User: The target is an XRE family transcriptional regulator from Betaproteobacteria.

Target sequence (residues unprefixed): MKPHEKLPQPSPDEVRAARKAVGLPQTEASQVVSDAGAKGYRTWQRYEAPLGSADHRPIPNGVWELFLLRTDQHPTHLMVNRKAVPTAKSTASLRTVGR

Starting antibody Fv (chains H: and L:, each numbered sequentially): VH: EVKLEESGGGLVQAGGSMKLSCVASGFTVGDYDMNWVRQSPEKGLEWVAEIESEAEGSATHYAESVKGRFSISRDDSRSTVYLQMNNLRAEDTGIYYCTREDHYSPGDDYYWGQGTSVTVSS VL: DIVLTQSPASLAVSPGQRATISCRPSESLPDDTDMVINWFQQKPGQPPKLLIYANSNLASGVPARFTGSGSGTDFSLNIHPMEEDDIAMYFCQQENLDTHTFGGGTKLEIK

Folding the sequences together gives this model.
Amino acid sequence: MKPHEKLPQPSPDEVRAARKAVGLPQTEASQVVSDAGAKGYRTWQRYEAPLGSADHRPIPNGVWELFLLRTDQHPTHLMVNRKAVPTAKSTASLRTVGR
Amino acid sequence: EVKLEESGGGLVQAGGSMKLSCVASGFTVGDYDMNWVRQSPEKGLEWVAEIESEAEGSATHYAESVKGRFSISRDDSRSTVYLQMNNLRAEDTGIYYCTREDHYSPGDDYYWGQGTSVTVSS
Amino acid sequence: DIVLTQSPASLAVSPGQRATISCRPSESLPDDTDMVINWFQQKPGQPPKLLIYANSNLASGVPARFTGSGSGTDFSLNIHPMEEDDIAMYFCQQENLDTHTFGGGTKLEIK
């Protein structure tokens, strides 16, 4: 797999919409991408704070991309379980069509 | 093994200045959000100031009642968090606790020191 | 600033019974930010100790008879069954975004 290009920096509203699209409270959203303990929700709240607010913190690109991948919202890529690799017949079909 | 030890409190005249220290052991102070919280019989627990971890950019935040008068800082090489208090008022009287907030593992506790007493007299 | 109003200011509960302490934030946070509450216990002569974090999660070493619940502007701490070791002051706290506030406290006694 080749590295793909970085996603553009999302707005606070885009971060909130992505979280809400999967029905997560802010307390759980940070758990998708971080091992942070009791205070992980504070960092996530800052990602959603309006631009220009003293509370705002831009979401790091890697964190944003991982969140989208793990919630099946990434615009161009998806995560697949390595154990779900197609059978030999399916692999031959993928090789034939270049996928 | 996590230990927080406050010092520097005492009696001070209104309008005066005082600097509190919080020496930490058992962890790296720059890895955690560190706070000062004060307590008095009349106001209860009152958050005073925060310095965030290095990963969060070491940002500082202050309660409205102390903005412009108090300054929090951290010296990682001495494992110490400071609170510089200027233009002290009677309402600043209380026990000042240094705290380490849990950021990084489920089940980690907030750690509180035993506190240092600050009395502001007229 | 967010004010956390605790009620009651004090209560007495018989051992084995249920104690319920309320924490009510004065307003919701801006920009659809979730309100998140922590609960602390403080015994005389000691600093506070964390009981419940992020609304409903038990802190390490805290017995399961402590439960936190609620959302929005109405949160509670339940203690059931009440034990003599639970005599203390109880405080709720919020640290959402860059603001930090504590409730006024609730004194819990054995009836």

Every structure and outcome here comes from a computational prediction, not from an experiment. What does L:D98->S do?

Expert: It ranks higher and becomes the current lead. In CDR-L3, L:D98 forms a salt bridge with R46 but sits near the negative D55. Serine gives up the bridge and hydrogen-bonds to D55, so relief from repulsion probably outweighs the loss.

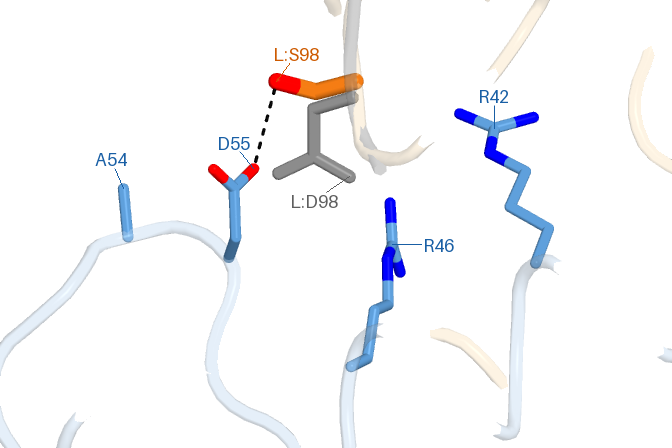
L:D98->S beside R46 and D55, with the old side chain gray, the new one orange and target residues blue. Only one of the repeated predictions is pictured each time, with dashes for its possible hydrogen bonds; the description keeps to bonds found in a majority of the models.

User: How does L:D34->V/L:N96->P fare?

Expert: This candidate ranks far lower. In the current lead, L:D34 in CDR-L1 makes backbone hydrogen bonds with Q26 and Q45, while L:N96 in CDR-L3 hydrogen-bonds to Q45. The variant cannot be placed reliably on the target, and neither substitution can be blamed alone.

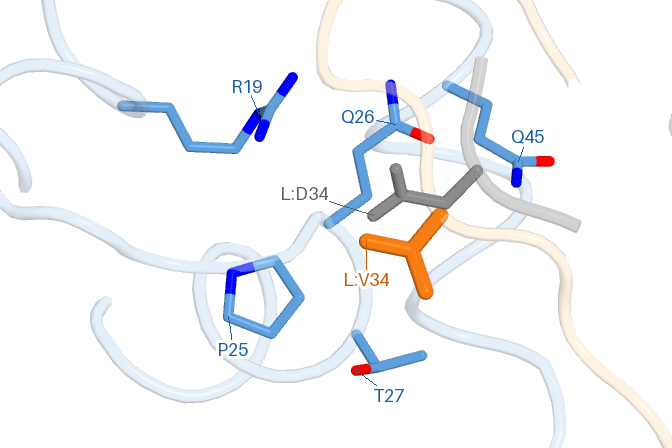
L:D34->V laid onto the earlier pose, near Q26, T27 and Q45.

User: And H:E50->G?

Expert: It is a poorer predicted binder. This CDR-H2 glutamate pairs with K39 and R42, whereas glycine keeps no stable contact. H:D33 and H:H103 also lose contacts with K39, suggesting that the acid helps seat nearby loops against this basic helix.

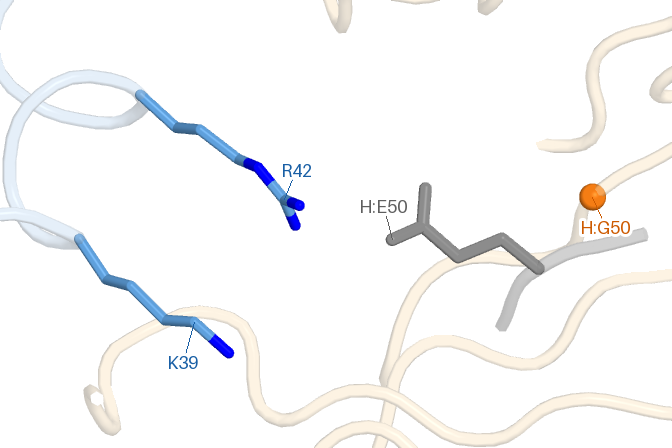
H:E50->G with K39 and R42.

User: What about L:D34->F?

Expert: The candidate ranks much lower. No dependable pose emerges to show what replaces the aspartate's bonds to Q26 and Q45. A bulky aromatic ring plausibly fits badly in this polar spot.

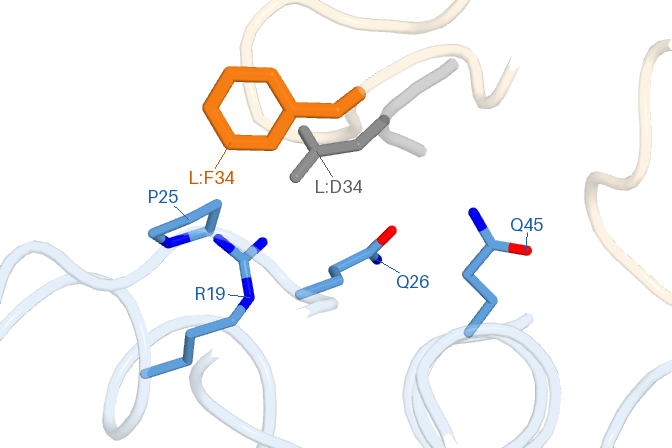
L:D34->F among R19, P25, Q26 and Q45.

User: What happens with L:L97->N?

Expert: That ranks lower. The CDR-L3 leucine rests against Q45 and D55 and makes backbone hydrogen bonds to R42 and Q45. Asparagine retains only the D55 contact, and L:Y53 leaves A38. Leucine's nonpolar shape may hold the loop where its backbone can bond.

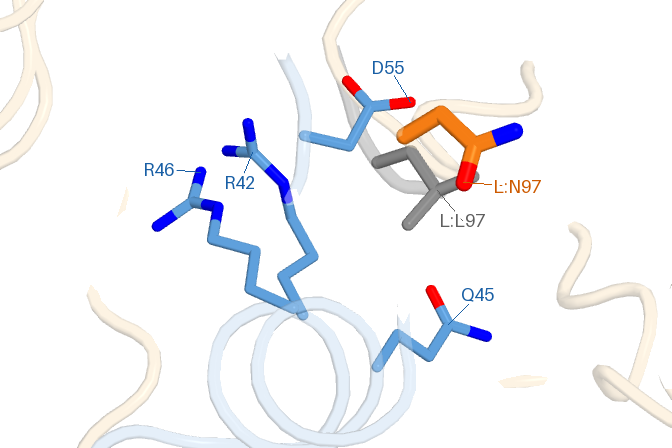
L:L97->N near R42, Q45, R46 and D55.

User: How does H:D33->E/H:E56->F compare?

Expert: The pair gives a better predicted binder, and both substitutions carry forward. In CDR-H1, H:E33 keeps the salt bridge to R42 but drops the one to K39. In CDR-H2, H:F56 trades a bridge to R57 for packing against both R46 and R57, whose flat charged groups can suit an aromatic ring. Elsewhere, H:H103 meets R42, L:Y53 shifts from A38 to K39, and L:A54 reaches A38. The two contributions cannot be separated.

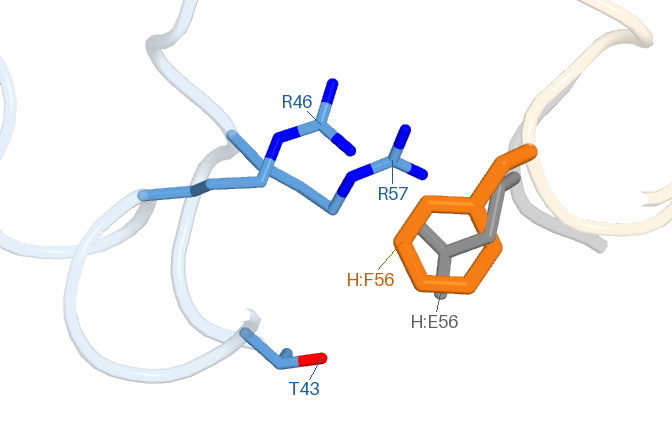
H:E56->F with T43, R46 and R57.

User: What does L:T33->D do?

Expert: It ranks below the current lead. This CDR-L1 threonine lies against Q45; aspartate instead forms salt bridges with R16, R19 and K20, while L:D34 loses its bond to the Q26 backbone. The basic patch may pull the loop out of a better arrangement.

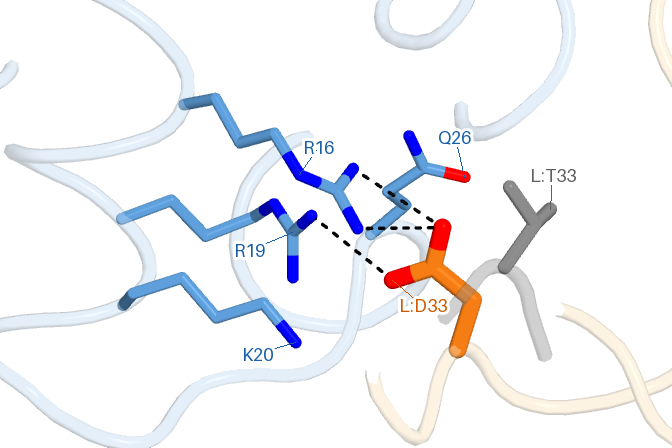
L:T33->D near R16, R19, K20 and Q26, with the old binder laid onto the new pose.

User: And L:L97->V?

Expert: Valine makes a far poorer predicted binder. Leucine touches Q45, R46 and D55 and makes a backbone bond to Q45, but the variant has no trustworthy pose. Being nonpolar is apparently insufficient: valine is shorter and branches closer to the backbone.

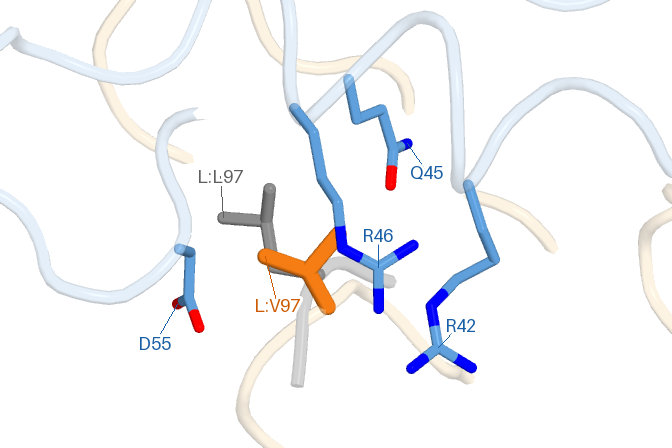
L:L97->V beside R42, Q45, R46 and D55.

User: How about H:G107->D?

Expert: This ranks higher and joins the current lead. The CDR-H3 glycine only grazes K39, whereas H:D107 and its neighbor H:D108 both gain backbone hydrogen bonds to it. Aspartate may steady the flexible loop near the lysine, though it forms no salt bridge.

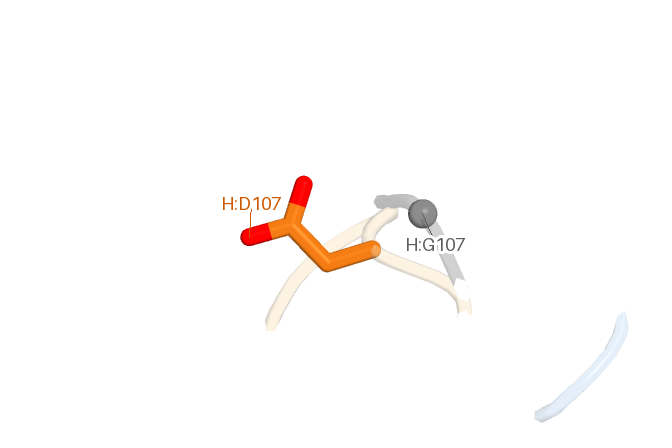
H:G107->D, with no target residue near enough to draw.

User: What does L:T33->D do in this background?

Expert: Here it ranks far lower. Aspartate exchanges the Q45 contact for a bridge to R19 and packing on P25. L:D31 loses R16 and P50, and L:D32 stops leaning on K20. The heavy chain gains contacts, including an H:E50 bridge to R42, but these seemingly cannot offset the disturbance to CDR-L1.

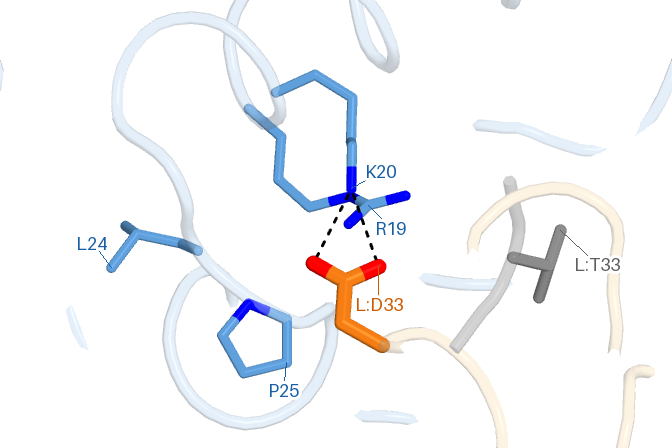
L:T33->D near R19, K20 and P25, with the old binder laid onto the new pose.

User: What comes of H:S53->D/L:D34->Q?

Expert: It is a better predicted binder, so the current lead takes both. L:Q34 preserves the backbone bonds with Q26 and Q45 and adds packing and hydrogen bonds to T27, plausibly because glutamine reaches farther and can donate as well as accept. Position H:53 in CDR-H2 has no lasting target contact before or after, though an indirect contribution remains possible. Meanwhile, H:D102 gains a salt bridge and backbone bond to K39, as H:D108 loses its bond to K39 and H:H103 its bond to R42.

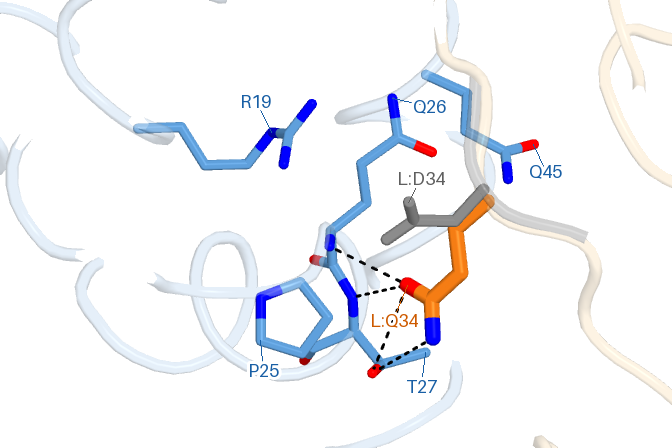
L:D34->Q with P25, Q26, T27 and Q45.

User: And H:G57->S?

Expert: The ranking is essentially unchanged, so glycine stays. It just brushes the target's R57 from CDR-H2, and serine finds no steady partner. H:F56 loses contact with T43 at no evident cost.

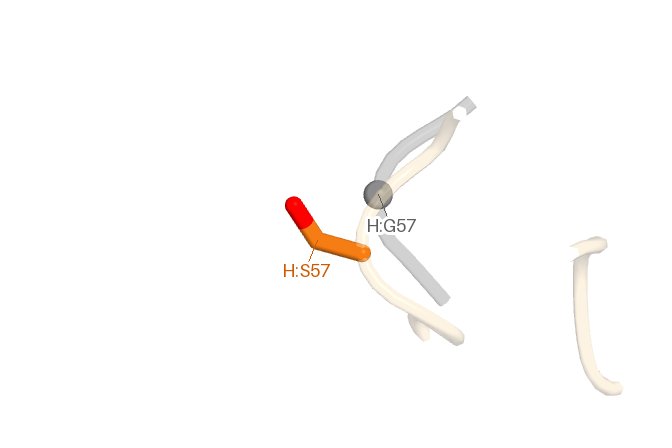
H:G57->S, with no target residue close enough to show.

User: How does H:E52->D/H:G57->E fare?

Expert: It ranks about level with the current lead and is not kept. The shorter H:D52 still bridges to R46, and H:E57 makes no consistent contact. Either acid seems able to serve R46 from CDR-H2.

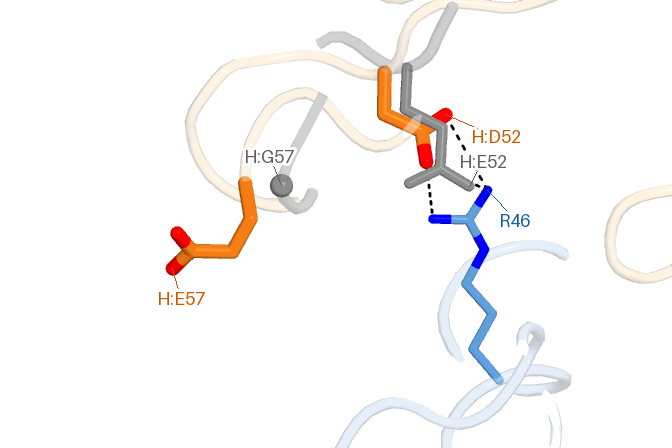
H:E52->D/H:G57->E with R46.

User: What about L:S98->F?

Expert: Predicted binding is about the same, and serine remains. Phenylalanine replaces the hydrogen bond to D55 with packing against the target's R46, A54 and D55. Both residues avoid aspartate's charge clash, which may matter more here than size.

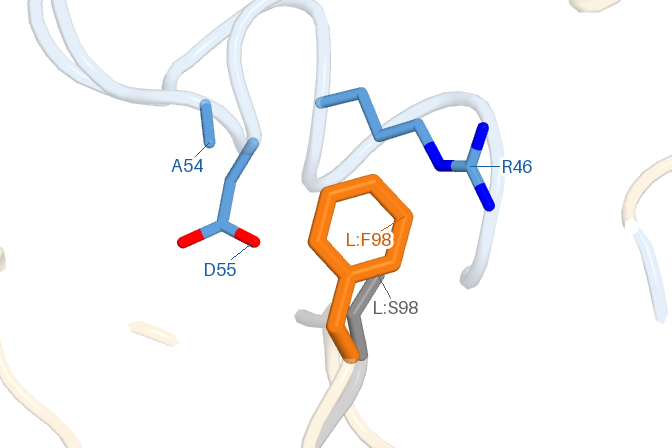
L:S98->F beside the target's R46, A54 and D55.

User: What does H:D102->I/L:H100->T do?

Expert: The candidate ranks lower, and neither substitution is kept. In CDR-H3, isoleucine merely rests on K39, where aspartate offers a salt bridge and backbone bond. In CDR-L3, threonine loses histidine's faint contact with R42. H:F56 also leaves T43 and R46, despite new contacts elsewhere. Losing the charge pair is a likely cost, but neither change is tested alone.

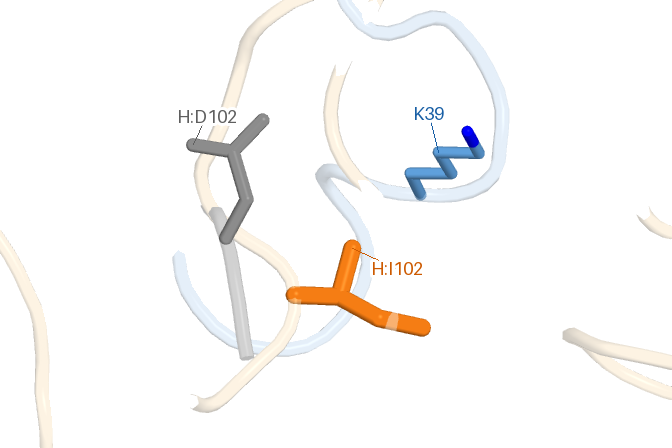
H:D102->I next to K39.

User: Which design is best overall?

Expert: The one carrying H:D33->E/H:S53->D/H:E56->F/H:G107->D/L:D34->Q/L:D98->S. It ranks far higher than the start, with a confidently predicted interface.

Its sequence: VH: EVKLEESGGGLVQAGGSMKLSCVASGFTVGDYEMNWVRQSPEKGLEWVAEIEDEAFGSATHYAESVKGRFSISRDDSRSTVYLQMNNLRAEDTGIYYCTREDHYSPDDDYYWGQGTSVTVSS VL: DIVLTQSPASLAVSPGQRATISCRPSESLPDDTQMVINWFQQKPGQPPKLLIYANSNLASGVPARFTGSGSGTDFSLNIHPMEEDDIAMYFCQQENLSTHTFGGGTKLEIK

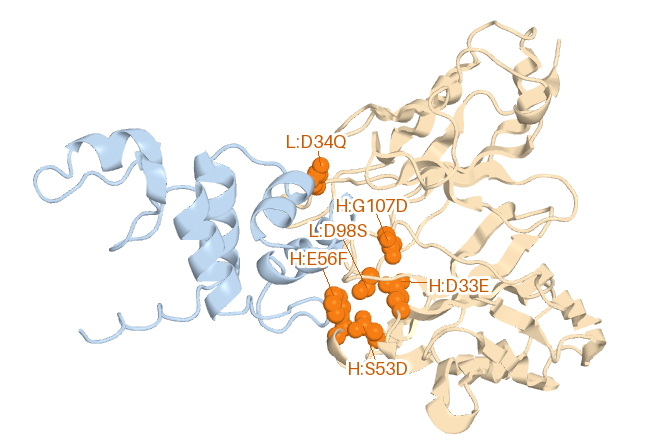
The final complex, with the target pale blue, the binder pale orange and changed side chains as orange spheres.

User: What does this target want from a binder?

Expert: The predictions favor acids facing its basic helix: H:E33, H:E101 and L:E95 at R42, H:D102 at K39, and either acid at H:52 for R46. They also favor aspartate over glycine at H:107, and keeping H:E50, although it has no direct contact in the final model. Aromatic H:F56, introduced alongside H:E33, covers T43, R46 and R57.

On the light chain, they favor a polar hydrogen-bonding residue at L:34, glutamine in the best design, against Q26 and T27. L:T33, L:N96 and L:L97 surround Q45, and L:98 is best left uncharged beside D55.

They disfavor phenylalanine at L:34, the L:V34/L:P96 and H:I102/L:T100 pairs, and asparagine or valine at L:97. Aspartate at L:33 is also one to avoid, since its new salt bridges come at the expense of existing CDR-L1 contacts.